# Fitting an antibody to a plant U-box domain

The target is the U-box domain of U-box domain-containing protein 26 from Arabidopsis thaliana. Its binding site consists mostly of loops, bordered by helix.

Target sequence: QIPYHFRCPISLDLMSDPVTISTGQTYDRTSIDSWIAMGNTTCPVTRVALSDFTLIPNHTLRRLIQEWCVANRSN

Starting antibody Fv: VH: QVQLVQSGAEVKKPGASVKVSCKASGYNSNIGDINWVRQAPGQGLEWMGWITFEVGNTNYAQKVQGRVTMTADTSTSTAYMDLRSLRSDDTAVYYCAREDYPPPYYVMSVWGQGTTVTVSS VL: DIVMTQTPLSLSVTPGQPASISCKSSQSLVIRGGYSDLYWYLQKPGQPPQLLIYKASNRFSGVPDRFSGSGSGTDFTLKISRVEAEDVGIYYCMQDLQNLATFGQGTKVEIK

Predicted complex (target, then binder):
Amino acid sequence: QIPYHFRCPISLDLMSDPVTISTGQTYDRTSIDSWIAMGNTTCPVTRVALSDFTLIPNHTLRRLIQEWCVANRSN
Amino acid sequence: QVQLVQSGAEVKKPGASVKVSCKASGYNSNIGDINWVRQAPGQGLEWMGWITFEVGNTNYAQKVQGRVTMTADTSTSTAYMDLRSLRSDDTAVYYCAREDYPPPYYVMSVWGQGTTVTVSS
Amino acid sequence: DIVMTQTPLSLSVTPGQPASISCKSSQSLVIRGGYSDLYWYLQKPGQPPQLLIYKASNRFSGVPDRFSGSGSGTDFTLKISRVEAEDVGIYYCMQDLQNLATFGQGTKVEIK
């Protein structure tokens, strides 16, 4: 029932802190942090090499997820 | 837990092509990548390449570059390996393999049962 | 491609005794964070390979603690502290650096 694009590609759970990496793919912060901490240097979804390890918050996606949660809580 | 089920055994003549399927089922069946690994009789494991399931990016081993095409159909959760211009030394068991989710990621932690391809004249 | 060389290629072990398998790579396998991108697989007779060790020294889920991996860079070792009958099969090291995997030749382990 959770929309596909609201799920982290790594954890498959609803994202709580969506962040975008250098390939344009978005993950939950804790999941992509763990991926990088294990020494991996590629994007999990695309296998393209990461140019840097900067995590940019995806404020729009966070807002959309929050709105979806509100809309689906009441029934 | 993801499970991989491969298509049945094939017997081919030199010069033909073979297409082996690998159907993923269970949780996360459409996410991650599929590796293809073959094993000739009495020989070791030989990696052939991988395909990313959702985006379709591929990378092939140099030895099979130009003769192999890997594809994926997310609607059926099935990956395919098409090997062309078959030679007798392509006789092998062909495996598909992928990582199981969630983290931490493991390389080729889940394997299909194998597909025997025999190339003989 | 990165060449993986295993020694010995065959090993005959008395049950309950230790076994040790060496794997050497033609290039360093060190990745970010100091890990080495080195994996060990066991292929039991008639079965597909199964993962034992990831990132050189980490046991995969369900793998008995008699299996241990060590090494870094180019030299790696798999040890079985007490070989059991179910450990028979062919052991492979594998690297996955640069999105290109290669396997060692395999080490066949048999019970004496």

Antibody residues are marked VH or VL and numbered sequentially along each chain. All structures and outcomes here come from computation, not experiment. Each variant is built on the baseline, the best design so far.

## The light-chain edge and the heavy-chain loops

At the start, VL R32 hydrogen-bonds to the backbone of target I36 and lies against target G39, T41 and F53. VH E54 and VL K55 hydrogen-bond to target Y4 and N40 respectively, while VH Y101 grazes target P9 and I10. Is combining VH E54W and Y101M with VL R32Y and K55Q deleterious to binding?

Prediction: Yes, severely. No reliable pose emerges, so lost hydrogen bonds are only a possible explanation.

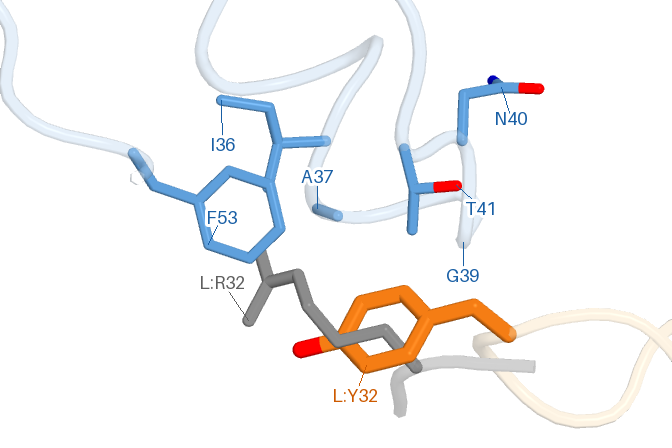
VL R32Y near target I36, G39 and F53, with the old side chain gray, the new one orange and target residues blue. Only one of the repeated predictions is pictured each time, with dashes for its possible hydrogen bonds; the discussion ignores those that don't recur across predictions.

VH Y27 rests on target L12, VH N57 hydrogen-bonds to the backbone of target T46, and VH Y105 brushes target W35. Suppose we swap in VH Y27E, N57D and Y105L, plus VL R32Q. Is that an upgrade?

Prediction: No, a large downgrade, again without a dependable pose. Both variants so far remove VL R32, suggesting that its long, charged side chain matters, though neither isolates it.

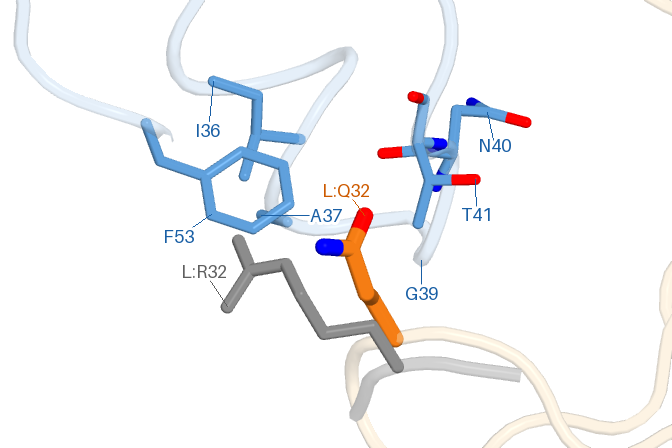
VL R32Q, overlaid on the earlier pose, near target I36, T41 and F53.

## CDR-H3 and CDR-H2

VH Y101 and Y105 only skim the target, and VH P104 makes no lasting contact. Does a variant with VH Y101M, P104Y and Y105T outperform the baseline?

Prediction: It does, and all three mutations carry forward. VH M101 settles against target I10, W35 and P44. VH Y104 covers target I10, S31 and S34, its backbone hydrogen-bonding to target N40, while VH T105 stays peripheral. The unchanged VH Y106 gains hydrogen bonds to the backbone of target C43 and P44. A better-seated loop seems to outweigh a lost salt bridge between VL D96 and target R47.

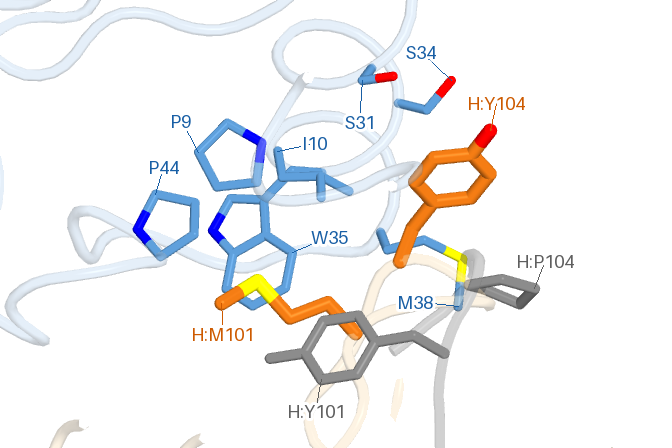
VH P104Y and Y101M near target I10, S31, S34, W35 and P44.

VH V55 sits against target T46. Imagine a variant differing only by VH V55F. How does its affinity compare?

Prediction: Higher, making it the new baseline. The ring spans target Q25, V45 and T46, and VH Y27 picks up packing and a hydrogen bond with target R7. Either gain could contribute in this setting.

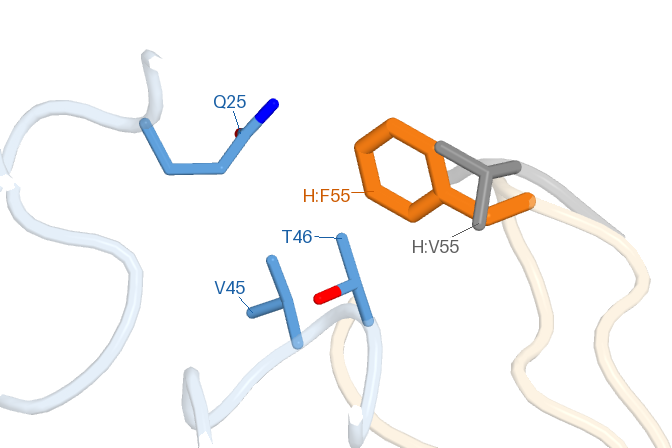
VH V55F near target Q25, V45 and T46.

VH Y104 now lies across target I10, S31, S34 and W35, VH T105 skims target W35 and N40, and VL N99 hydrogen-bonds to target R47. Would VH Y104P and T105S with VL N99Y tighten or loosen the grip?

Prediction: Loosen it. VH P104 keeps the backbone bond to target N40 but rests on target M38 instead, VH M101 leaves target W35, and VL Y99 makes only glancing contacts. Reduced coverage of the target helix is a plausible cause.

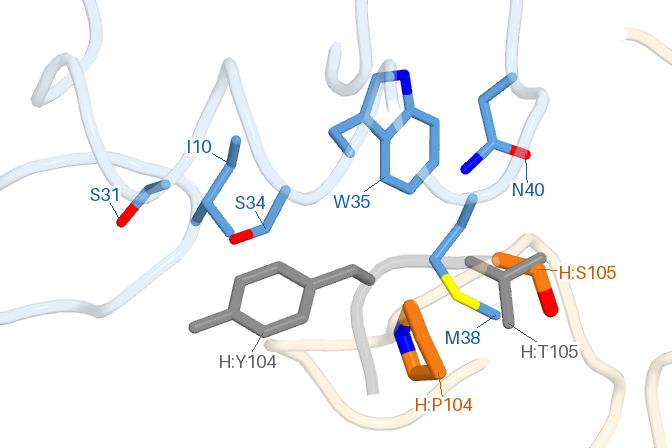
VH Y104P and T105S near target I10, W35, M38 and N40.

## Around target P44 and R47

VH E99 forms a salt bridge with target R47. Does the antibody bind better with VH E99T?

Prediction: Yes, better, and the mutation stays. The threonine has no stable target contact, but VH Y27 regains target L12 and VH T105 hydrogen-bonds to target N40. Burying a charge means stripping away its water, and perhaps this salt bridge does not repay that cost.

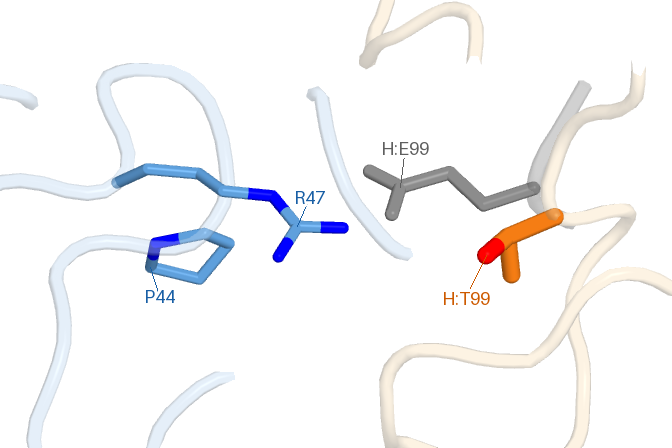
VH E99T near target P44 and R47.

VH Y106 lies against target W35, P44 and R47 and hydrogen-bonds to target T42, C43 and P44. VH E54 bonds to target Y4, VH F55 covers target Q25, V45 and T46, and VH M101 meets target I10 and W35. Is combining VH E54R, F55I, M101L and Y106Q deleterious?

Prediction: Yes, strongly. The pose shifts, VH R54 and Q106 find no steady partners, VH I55 misses target Q25, and VH L101 moves to target P44 and V45. Losing the tyrosine's network probably contributes heavily.

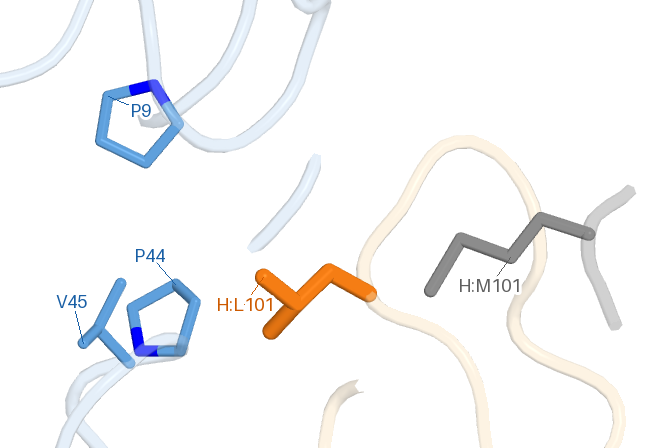
VH M101L near target P9, P44 and V45, with the old antibody overlaid on the new pose.

VH N28 touches target L12, VH M101 meets target I10 and W35, VH T105 bonds to target N40, and VL Y35 rests on target M38. Suppose we introduce VH N28I, M101I and T105G with VL Y35N. Is that an upgrade?

Prediction: More of a wash, so the baseline stands. VH I28 keeps target L12, VH I101 meets target P9, W35 and P44, and VL N35 hydrogen-bonds to the backbone of target M38. VH G105 loses its bond, and VH Y104 shifts onto target M38. Gains and losses appear to cancel.

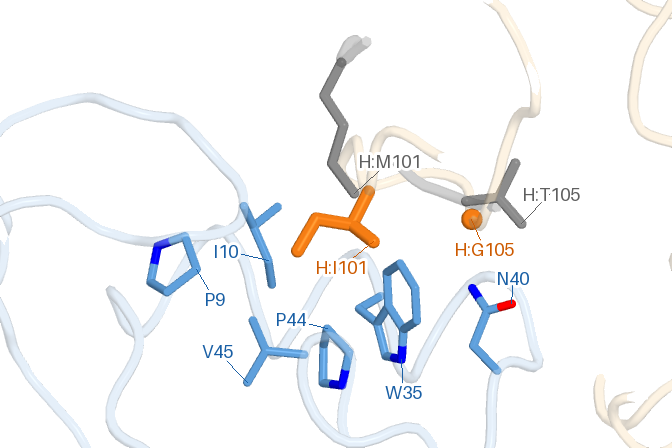
VH M101I and T105G near target P9, W35, N40 and P44, with the old antibody overlaid on the new pose.

VL N99 hydrogen-bonds to both backbone and side chain of target R47. Is it fair to say that VL N99P outperforms the baseline?

Prediction: No, it is on par, and is not kept. Proline gives up those bonds, but neighboring VL Q98 now bonds to target R47, which may compensate.

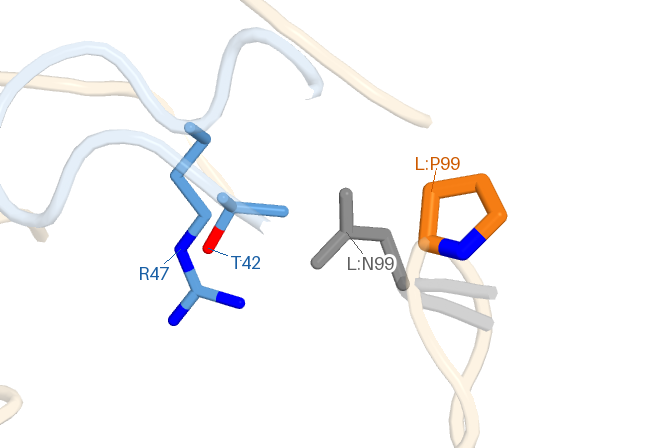
VL N99P near target T42 and R47.

## The hydrophobic surface at target I10 and L12

VH N28 touches target L12, VH Y104 covers target I10, S31 and S34, and VH Y106 holds the loop around target P44. Imagine VH N28L, Y104P and Y106G together. How does affinity compare?

Prediction: Much lower. VH L28 retains target L12 and VH P104 meets target I10 and W35, but VH G106 scarcely reaches the target. VH F55 also loses target Q25 and V45. Removing both aromatic rings likely hollows out the center of the interface.

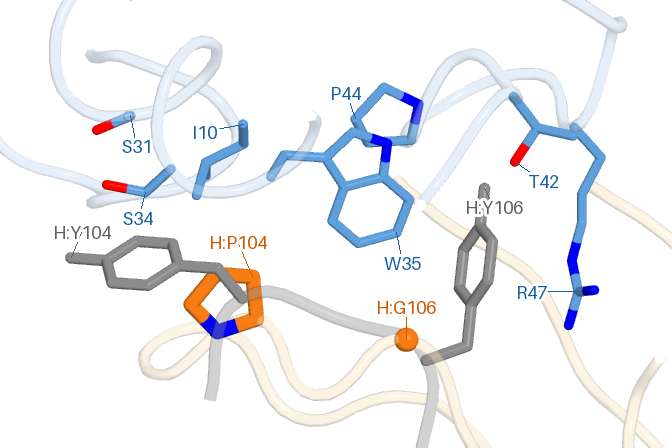
VH Y104P and Y106G near target I10, W35, P44 and R47.

VH Y27 contacts target R7 and L12, VH W50 lies against target R47, and VH P102 and P103 have no steady partners. Would VH Y27W, W50L, P102V and P103I tighten or loosen the grip?

Prediction: Tighten it, and all four join the baseline. VH W27 loses the hydrogen bond to target R7 but spreads over target Y4, R7 and L12. VH V102 also reaches target L12, VH L50 keeps target R47, and VH I103 grazes target M38. Broader nonpolar contact may explain the gain, though no single mutation can be credited.

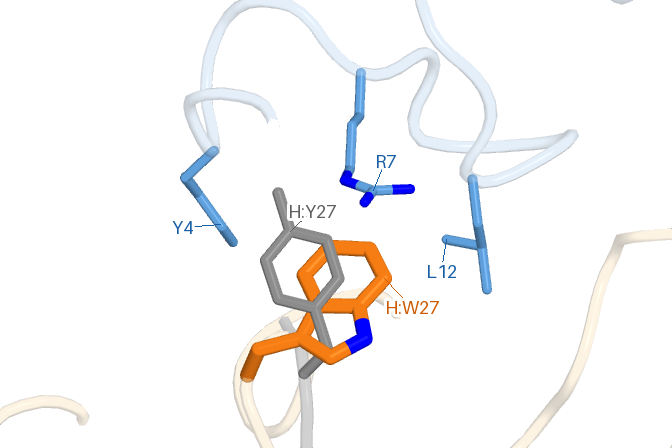
VH Y27W near target Y4, R7 and L12, with the old antibody overlaid on the new pose.

## Along the target loop from T42 to R47

VH F55 still spans target Q25, V45 and T46. Does the antibody bind better with VH F55A?

Prediction: No, about the same, so phenylalanine stays. Alanine keeps only target T46, while VL Y54 gains target M38. The ring that helped earlier seems dispensable here, and the contacts do not fully explain why.

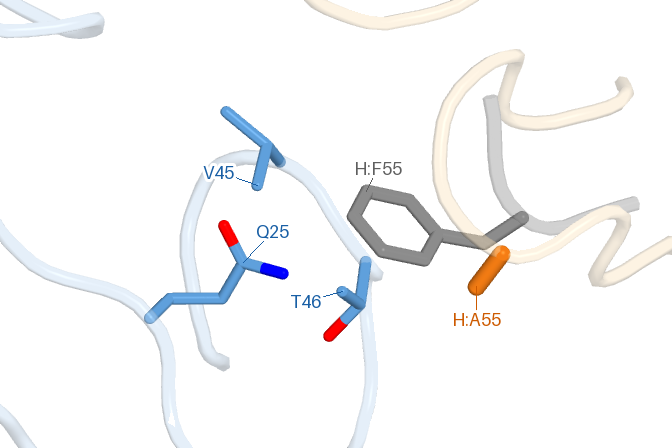
VH F55A near target Q25, V45 and T46.

VH T52 touches target T46 and R47, and VH Y106 bonds to target T42, C43 and P44. VL Y35 rests on target M38, which framework residue VL Y54 only brushes. Is combining VH T52A and Y106W with VL Y35R and Y54W deleterious?

Prediction: Yes, severely. VH W106 preserves the packing but bonds only to target P44. VH A52 loses target R47, VH W27 leaves target R7 and L12, and the VL contacts change little. Aromatic bulk may be no substitute for tyrosine's hydroxyl.

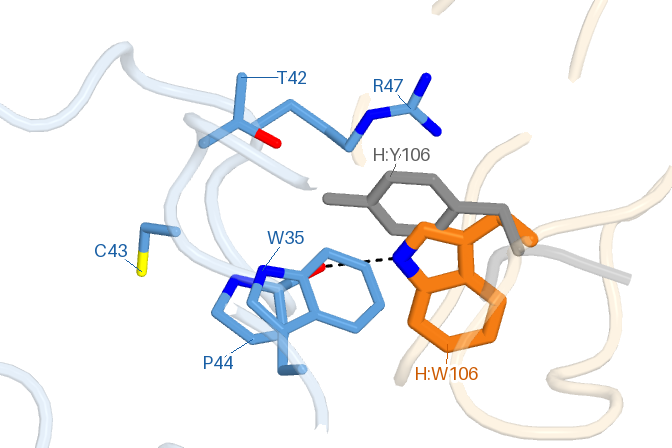
VH Y106W near target W35, T42, C43, P44 and R47.

VH T52 and F55 both press on target T46, while VH T52 and VL N99 share target R47. Suppose we swap in VH T52S and F55L with VL N99W. Is that an upgrade?

Prediction: No, a downgrade. VH S52 disengages, VH L55 keeps only target T46, and VL W99 touches target R47 without hydrogen bonds. VH N57 and Y106 lose their bonds to target T46 and T42 respectively. Several small losses along one loop probably add up.

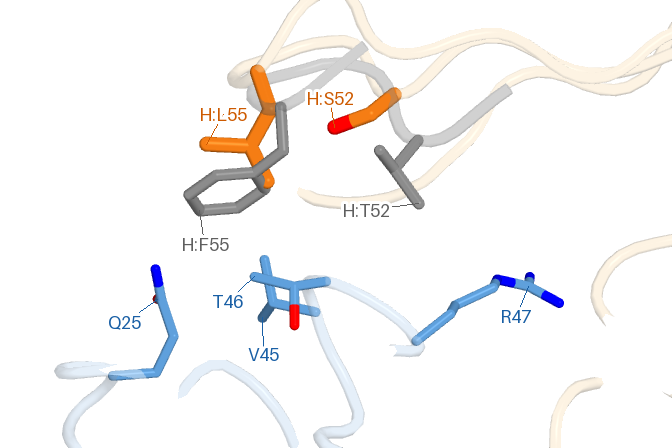
VH F55L and T52S near target Q25, V45, T46 and R47.

VH T99 and I103 lightly touch target R47 and M38 respectively, while VH M101 fits against target I10, W35 and P44. Does a variant with VH T99Q, M101I and I103K outperform the baseline?

Prediction: No, it underperforms by a wide margin. VH Q99 gains a hydrogen bond to target R47 and VH K103 stays peripheral, but VH I101 loses target I10 and VH W27 leaves target R7 and L12. Disturbed packing may outweigh the new bond. VH M101I also appears in a neutral variant, so it cannot simply take the blame.

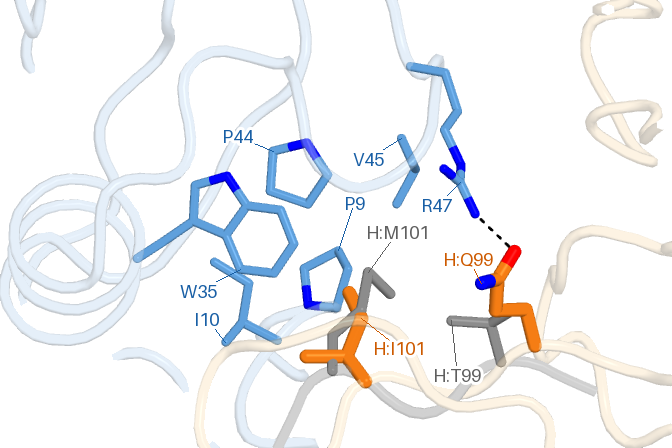
VH M101I and T99Q near target I10, W35, P44 and R47.

## The whole interface

The best design carries VH Y27W, W50L, V55F, E99T, Y101M, P102V, P103I, P104Y and Y105T, with VL unchanged. It is predicted to bind far better than the start, with a confidently modelled interface.

Final sequence: VH: QVQLVQSGAEVKKPGASVKVSCKASGWNSNIGDINWVRQAPGQGLEWMGLITFEFGNTNYAQKVQGRVTMTADTSTSTAYMDLRSLRSDDTAVYYCARTDMVIYTYVMSVWGQGTTVTVSS VL: DIVMTQTPLSLSVTPGQPASISCKSSQSLVIRGGYSDLYWYLQKPGQPPQLLIYKASNRFSGVPDRFSGSGSGTDFTLKISRVEAEDVGIYYCMQDLQNLATFGQGTKVEIK

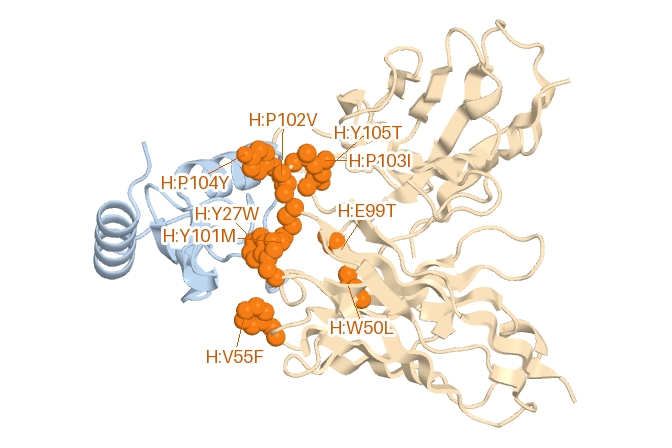
The final complex, with the target pale blue, the antibody pale orange and mutated side chains as orange spheres.

What does this target want? The predictions favor a CDR-H3 that covers target I10, W35 and P44, with flexible, nonpolar VH M101, aromatic VH Y104, and VH Y106 supplying both a ring and hydrogen bonds. Around this center, they favor a broad aromatic at VH 27 and a nonpolar side chain at VH 102 beside target L12, threonine at VH 52 against target T46 and R47, small, neutral threonine at VH 99, and arginine at VL 32. VH 55 and VL 99 each tolerate a single substitution in later baselines.

The predictions argue against replacing VH Y106 or VL R32, shrinking VH T52, or restoring proline at VH 104, though all of that evidence comes from combined mutations. They also caution against assuming that another polar contact with target R47 will help.